User: What chemical problem does this site pose for an antibody?

Advisor: The target, an anti-sigma factor antagonist from a Spirochaetota bacterium, presents a helix bearing tyrosines, a strand with available backbone groups, and several acidic side chains. A binder has to cover the rings while satisfying the polar groups around them. All structures and binding effects here are model predictions, not experimental findings.

User: Here are the sequences.

Target: MIYSFEKTQQGYLLKIEGDLDLYSSYNVKEDVKNAYVSNPDNVIIDLSGLNYIDSAGIAFLIDIKKSVSQHGKTCVVQNIPADILRMFRSIRVDTILQIK

Starting antibody Fv: VH: EVQLVESGAEVKKPGASVKVSCKASGYTFTSYPIHWVRQAPGQRLEWMGWIFPKDGTTKYSQKFQDRVTITRDTSASTAYMELSSLRSEDTAIYYCARALWIPLGPGGYIITYAFGYWGQGTLVTVSS VL: QSALTQPASVSGSPGQSITISCTGTSSAVGSRRPVSWFQQHPGKAPKLMLYDVSKRPSGVSSRFSGSKSGNTASLTISGLQAEDEADYYCSSVARGSIWVFGGGTKLTVL

Backbone model:
Amino acid sequence: MIYSFEKTQQGYLLKIEGDLDLYSSYNVKEDVKNAYVSNPDNVIIDLSGLNYIDSAGIAFLIDIKKSVSQHGKTCVVQNIPADILRMFRSIRVDTILQIK
Amino acid sequence: EVQLVESGAEVKKPGASVKVSCKASGYTFTSYPIHWVRQAPGQRLEWMGWIFPKDGTTKYSQKFQDRVTITRDTSASTAYMELSSLRSEDTAIYYCARALWIPLGPGGYIITYAFGYWGQGTLVTVSS
Amino acid sequence: QSALTQPASVSGSPGQSITISCTGTSSAVGSRRPVSWFQQHPGKAPKLMLYDVSKRPSGVSSRFSGSKSGNTASLTISGLQAEDEADYYCSSVARGSIWVFGGGTKLTVL
């Protein structure tokens, strides 16, 4: 799994490639938390490179979206691969994450 | 230079416990998982579990979950593996290993599932 | 734990190429997962040779290459040398972030 987390003019951009699970989400969770405490802004999560996600990875996405909303900012999850989006819809995760 | 230095060899009787230490240096201890892997004589490598040192979160192999406890002391940059209710088949070399995670700058990583750095191994002998 | 299957031994002559296979079951820990390869000389800790199927960490010779086809990952050593004589292990990651190893392959350089 590869991730980058960068401040842009539109807010933070989190790009995730590969597998998102309990093990791989550890540092990305801390990086987002640390940046957000010091300088809250909108967050864009780009999942175009996501290969696999489990329940821990889904919980991570939900937690980020909730935390960003609690600081009065928006979190958008975008570019979800078709097979993963089908899985999200089958278990109603798309509604929780407000995916278009 | 990343280094993992393990505690010395131990001889134990069946039913006892053993606690092996793994002192880390050359990197930020709290930023990388530590794994424990064992190898009985002539046998394959066997994964026991991992710990995230920053918050102490652990994951254990199902085989060992009832007998293994992995802990850390962040002030000493040291991880520990304790195996209880020892049996003769627990005779093995016990390795600590650090994850191969590659920083890409502020807020980015290549997260691999590989073990990039290994301790020298600790021989634990269980005999009656 | 699910196991990865490796041949027990393989041999080659200096200068030849050899290939060691690592086959996953059809279980959740199969060959579509990340595969790592480790070299272990007698009395020494394992050394990471390849990760993510085919990627070499810094300091590992380009004589070591990796590939995957179907449920089988392969480690290829070209230009075989005497110091390549060792045990080789593959590993993969099962669901729930659980690691599994192959049984190991003893490489003999004749």

How does it sit?

Advisor: Its heavy (HC) and light (LC) chain loops meet the helix at Y23 and Y26, while CDR-H3 runs along the strand from M1 to Y3. Numbering is sequential along each chain, and residues without HC or LC are the target's.

User: Would the variant with HC F52→S, HC Y109→R and HC T112→Q bind better or worse than the starting design?

Advisor: Worse, by prediction. In CDR-H3, HC R109 keeps its backbone hydrogen bond to Y3 and trades N27 contact for a salt bridge to D31, while HC Q112 stays peripheral. In CDR-H2, HC S52 still touches Y26 but loses Y23, as does HC W101. Thinner cover on Y23 may outweigh the new charge pair.

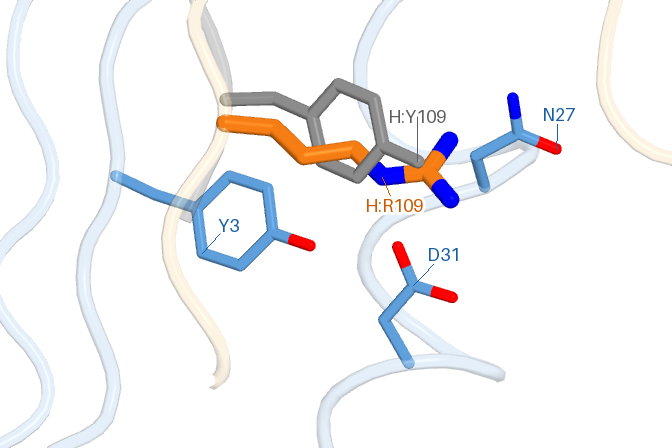
HC Y109→R near Y3, N27 and D31, with the old side chain gray, the new one orange and target residues blue. Throughout, dashed lines are the polar contacts of just the one model drawn; the text goes by what most predictions agree on, which may be fewer bonds.

User: How does HC I111→Q look for binding?

Advisor: Promising: predicted binding improves, and this becomes the running best. Glutamine keeps isoleucine's backbone bond to M1 and its packing on M1, Y3 and S24. Its amide adds a hydrogen bond to the S24 backbone, a plausible source of the gain. Nearby, LC S97 replaces HC Y113 as the partner of D21 and also meets Y23.

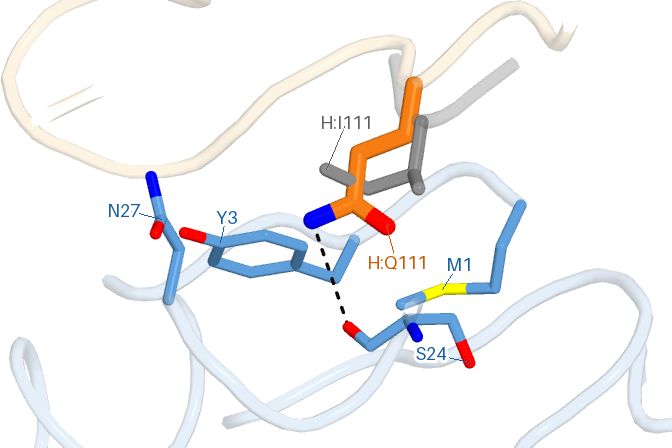
HC I111→Q with M1, Y3, S24 and N27.

User: Briefly: LC W99→V and binding?

Advisor: It severely impairs predicted binding. The CDR-L3 tryptophan lies against Y23, and a small valine probably cannot replace that broad surface. The variant has no reliable modelled pose, so its contacts are unknown.

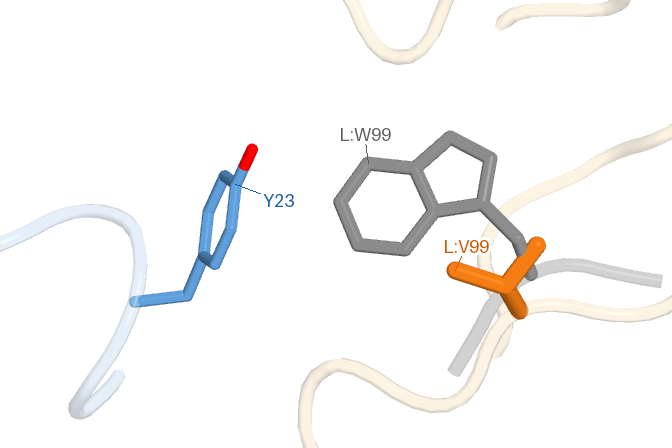
LC W99→V beside Y23.

User: Would HC D55→R, HC Y113→E and LC S97→T help or hurt the interaction?

Advisor: Hurt, the predictions say. HC R55 gains a salt bridge to E30, but loses one hydrogen bond to Y26 and approaches the like-charged K33. HC E113 gives up the tyrosine's packing on Y23, and LC T97 loses the bond to D21. Any of these could contribute.

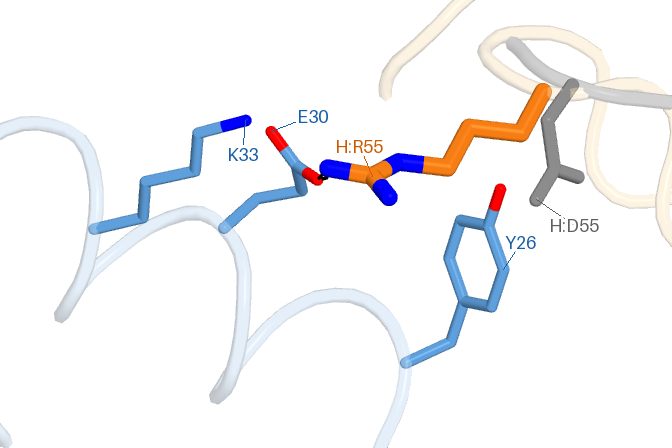
HC D55→R with Y26, E30 and K33.

User: What would you expect from LC W99→I?

Advisor: Expect much weaker binding. Isoleucine makes no lasting target contact, and LC S97 also comes away from Y23. Hydrophobicity alone seems insufficient without tryptophan's reach.

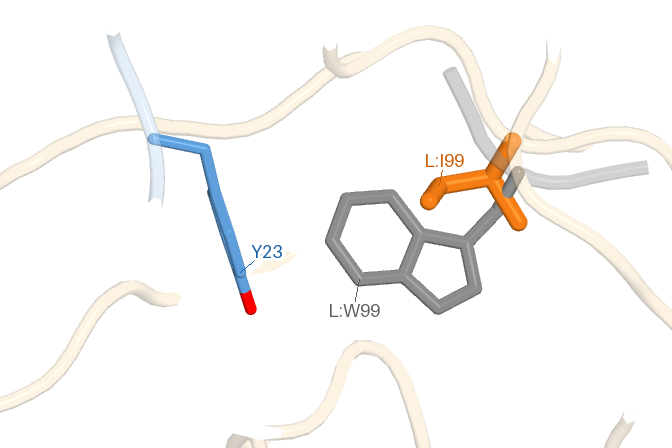
LC W99→I beside Y23.

User: Do HC S31→Y, LC G96→D and LC W99→Y make this a better binder?

Advisor: No, a far worse one in the model. HC Y31 in CDR-H1 simply retains the backbone bond to N27. LC D96 gains a hydrogen bond to Y52 but sits near the like-charged D54. LC Y99 only grazes Y23, suggesting that a smaller aromatic is inadequate, although repulsion may share the blame.

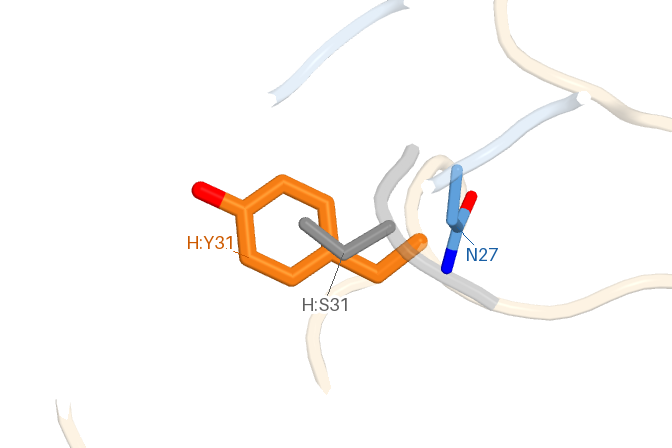
HC S31→Y beside N27.

User: Would HC D55→N, HC T57→R and HC G108→N bind better or worse than the running best?

Advisor: Predicted binding is worse. HC R57 and HC N108 turn glancing contacts into packing on L22 and S4, respectively. HC N55, however, loses all of the aspartate's hydrogen bonding and packing with Y26, which may cost more than those additions return.

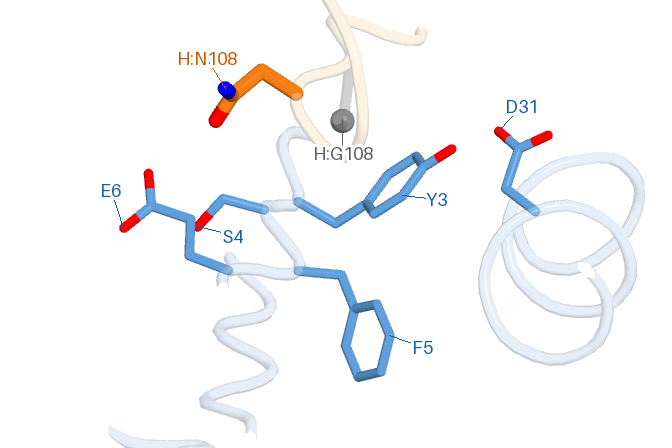
HC G108→N along Y3, S4, F5 and E6, with D31.

User: How do HC A99→L, HC Y113→K and LC R32→K look?

Advisor: Poor; computed binding deteriorates sharply. HC L99 now presses on Y23 and LC K32 adds a hydrogen bond to N51, but HC K113 only brushes Y23, and HC D55 leaves Y26. Exchanging a ring for a charge beside Y23 may be costly, or leucine may crowd it.

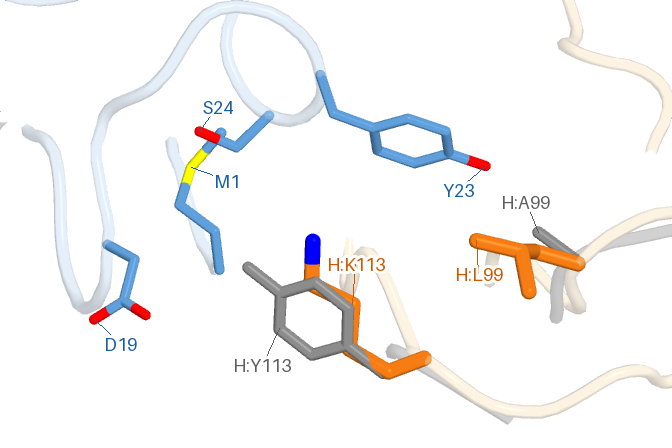
HC Y113→K and HC A99→L with M1, D19, Y23 and S24.

User: Briefly: HC Y109→I and binding?

Advisor: No appreciable predicted effect, so the tyrosine stays. Isoleucine preserves both the packing and the backbone pairing with Y3, which apparently need no aromatic ring here.

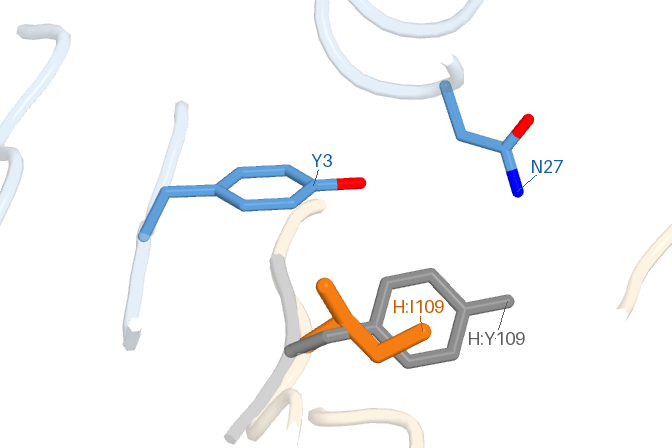
HC Y109→I with Y3 and N27.

User: Would HC I110→V help or hurt?

Advisor: Neither, really, in the model. Valine is one carbon shorter but still rests on I2, so that carbon seems dispensable.

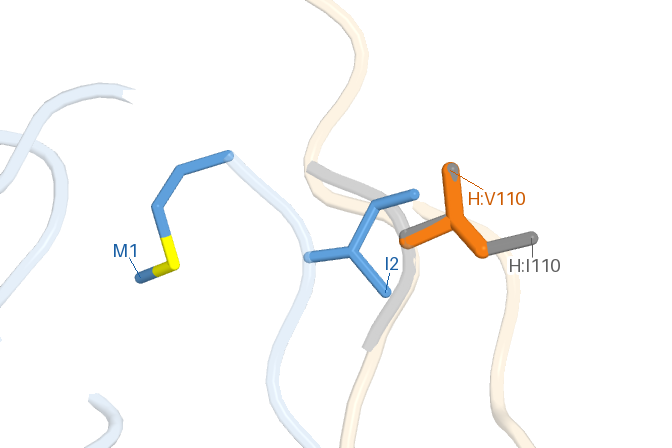
HC I110→V with M1 and I2.

User: What would you expect from HC F52→L, HC K54→R and HC Y109→K?

Advisor: Expect stronger binding, probably; all three carry forward into the running best. HC K109 keeps its hold on Y3 and adds a salt bridge to D31. HC L52 retains Y26 but releases Y23, while HC R54 trades the E30 salt bridge for a backbone hydrogen bond to Y26. HC T30 and HC P53 also engage Y26 as HC D55 loses its bonds there. Both the new charge pair and this rearrangement could help, and neither is isolated.

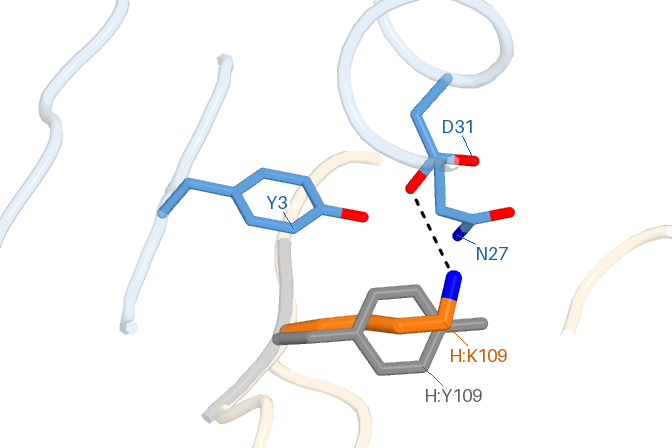
HC Y109→K with Y3, N27 and D31.

User: Do HC L100→P, HC I110→E and LC R33→K make this a better binder?

Advisor: No, it is predicted to be far worse. HC E110 leaves I2, LC K33 loses the salt bridge to D19, and HC Q111 loses its M1 packing and S24 bond. HC position 100 has no stable target contact either way, but proline restricts the backbone and might distort CDR-H3.

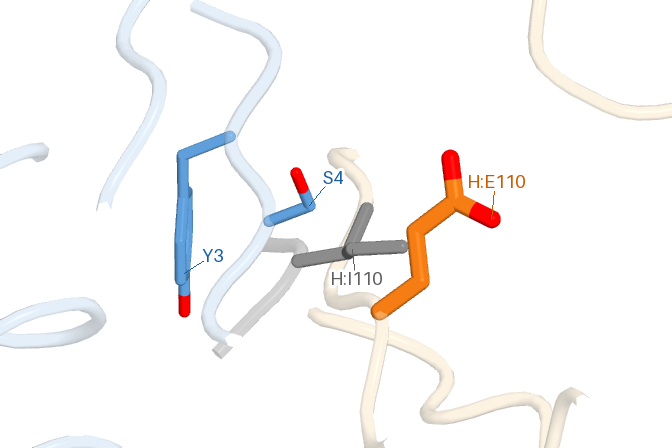
HC I110→E near Y3 and S4, with the old binder laid onto the new pose.

User: Would HC T57→S, HC I110→E and LC P34→D bind better or worse than the running best?

Advisor: Neither; about the same by prediction. Here HC E110 does lie against I2, presumably through its methylene groups. HC position 57 still skims L22, and LC position 34 stays out of contact. LC R32 takes over the D19 salt bridge from LC R33, possibly compensating.

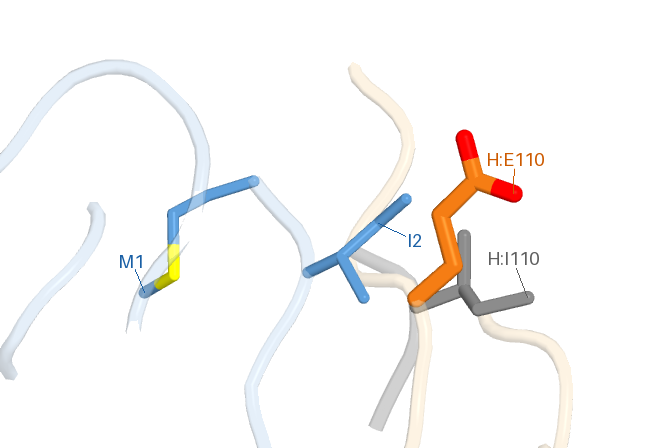
HC I110→E with M1 and I2.

User: How does HC R54→G look?

Advisor: Poor; predicted binding deteriorates. Packing on Y26 and E30 disappears, along with the backbone bond to Y26. Glycine still has a backbone, so the long side chain may help position this part of CDR-H2.

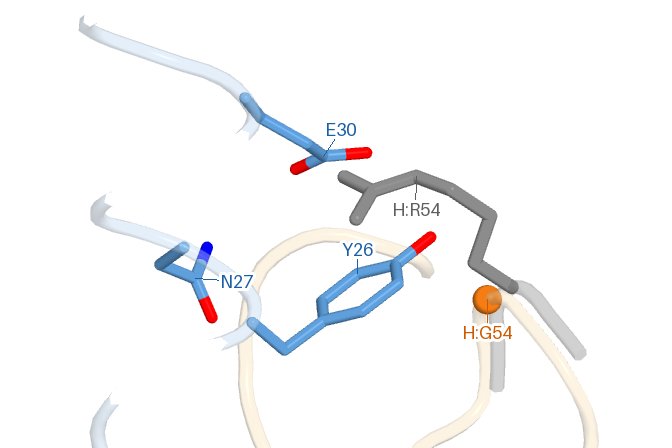
HC R54→G with Y26, N27 and E30.

User: Briefly: HC T57→S, HC W101→D and LC A28→N?

Advisor: Essentially no effect on computed binding. HC D101 abandons the tryptophan's contacts with Y23 and N27, HC S57 remains marginal, and LC N28 stays clear of the target. New contacts from HC Y113 to M1 and HC L52 to L22 may offset the loss.

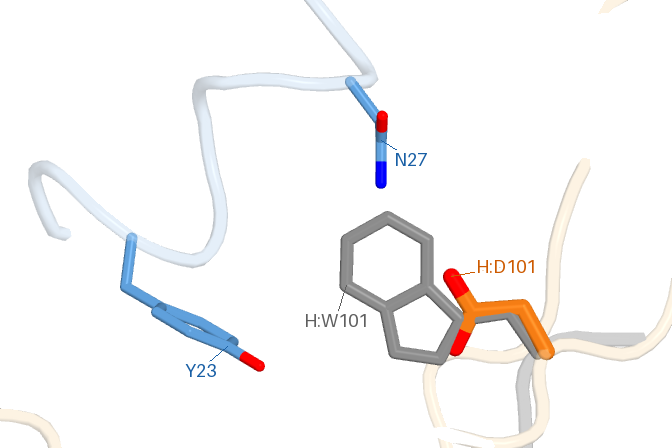
HC W101→D with Y23 and N27.

User: Would HC L52→D, LC G96→L and LC S97→G help or hurt?

Advisor: Hurt badly, by prediction, and no dependable pose emerges. Judging from the running best, aspartate would put a charge against Y26, leucine would add bulk near D21, and glycine would remove the hydroxyl available to D21. Their separate effects are unknown.

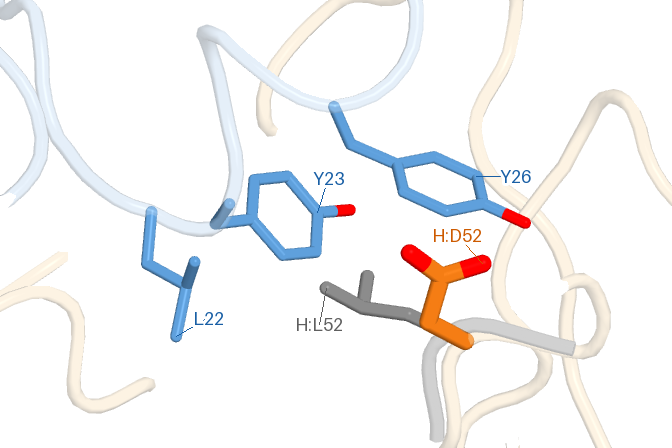
HC L52→D near L22, Y23 and Y26, with the variant laid onto the earlier design's pose.

User: What would you expect from HC W101→D alone?

Advisor: Expect roughly unchanged binding. Packing on Y23 and N27 goes, as does the salt bridge from HC K109 to D31, while HC Y113 again gains packing and a hydrogen bond at M1. Unlike LC W99, this tryptophan appears replaceable despite touching the same ring.

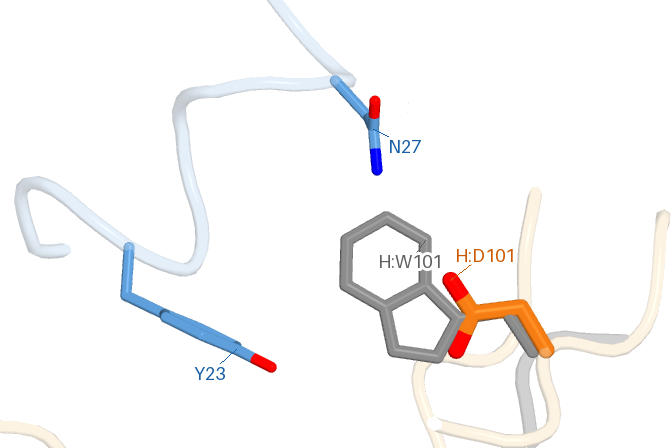
HC W101→D beside Y23 and N27.

User: Does HC I110→E alone make this a better binder?

Advisor: No, it is no different in the model, and glutamate still contacts I2. This suggests that the earlier steep decline depended on HC L100→P, LC R33→K or the combination.

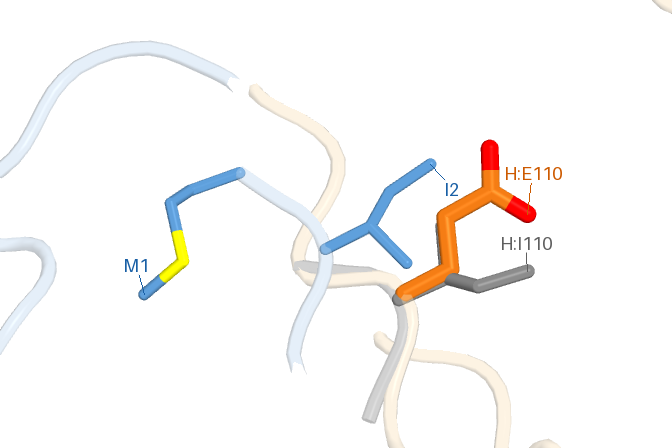
HC I110→E beside M1 and I2.

User: Which design comes out best overall?

Advisor: The one carrying HC F52→L, HC K54→R, HC Y109→K and HC I111→Q. It is predicted to bind far better than the start, with a confidently modelled interface.

Its sequence: VH: EVQLVESGAEVKKPGASVKVSCKASGYTFTSYPIHWVRQAPGQRLEWMGWILPRDGTTKYSQKFQDRVTITRDTSASTAYMELSSLRSEDTAIYYCARALWIPLGPGGKIQTYAFGYWGQGTLVTVSS VL: QSALTQPASVSGSPGQSITISCTGTSSAVGSRRPVSWFQQHPGKAPKLMLYDVSKRPSGVSSRFSGSKSGNTASLTISGLQAEDEADYYCSSVARGSIWVFGGGTKLTVL

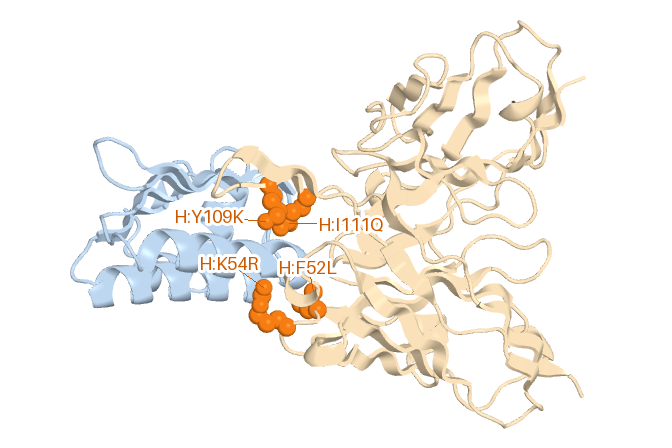
The whole final complex, with the target pale blue, the binder pale orange and side chains that differ from the start as orange spheres.

User: What does this target want from a binder?

Advisor: The predictions favor an enclosed Y23, above all with tryptophan at LC 99. HC P33, HC H35, HC W50 and HC Y113 add to that enclosure, and LC S97 also hydrogen-bonds to D21. At Y26, they favor the long side chain of HC R54, accompanied by nonpolar HC L52.

Along the strand, CDR-H3 pairs its backbone with M1, Y3 and F5, and glutamine at HC 111 is favored for its apparent ability to both pack and bond to S24. Positive side chains at HC 109 and LC 33 complement D31 and D19, though a new salt bridge guarantees no gain. HC 101, HC 109 and HC 110 tolerate the single substitutions tried.

The predictions argue against shrinking LC W99 or reducing HC R54 to glycine. With less certainty, since these came in combinations, they also disfavor charges at HC 113, serine or aspartate at HC 52, bulk or negative charge at LC 96, and proline at HC 100.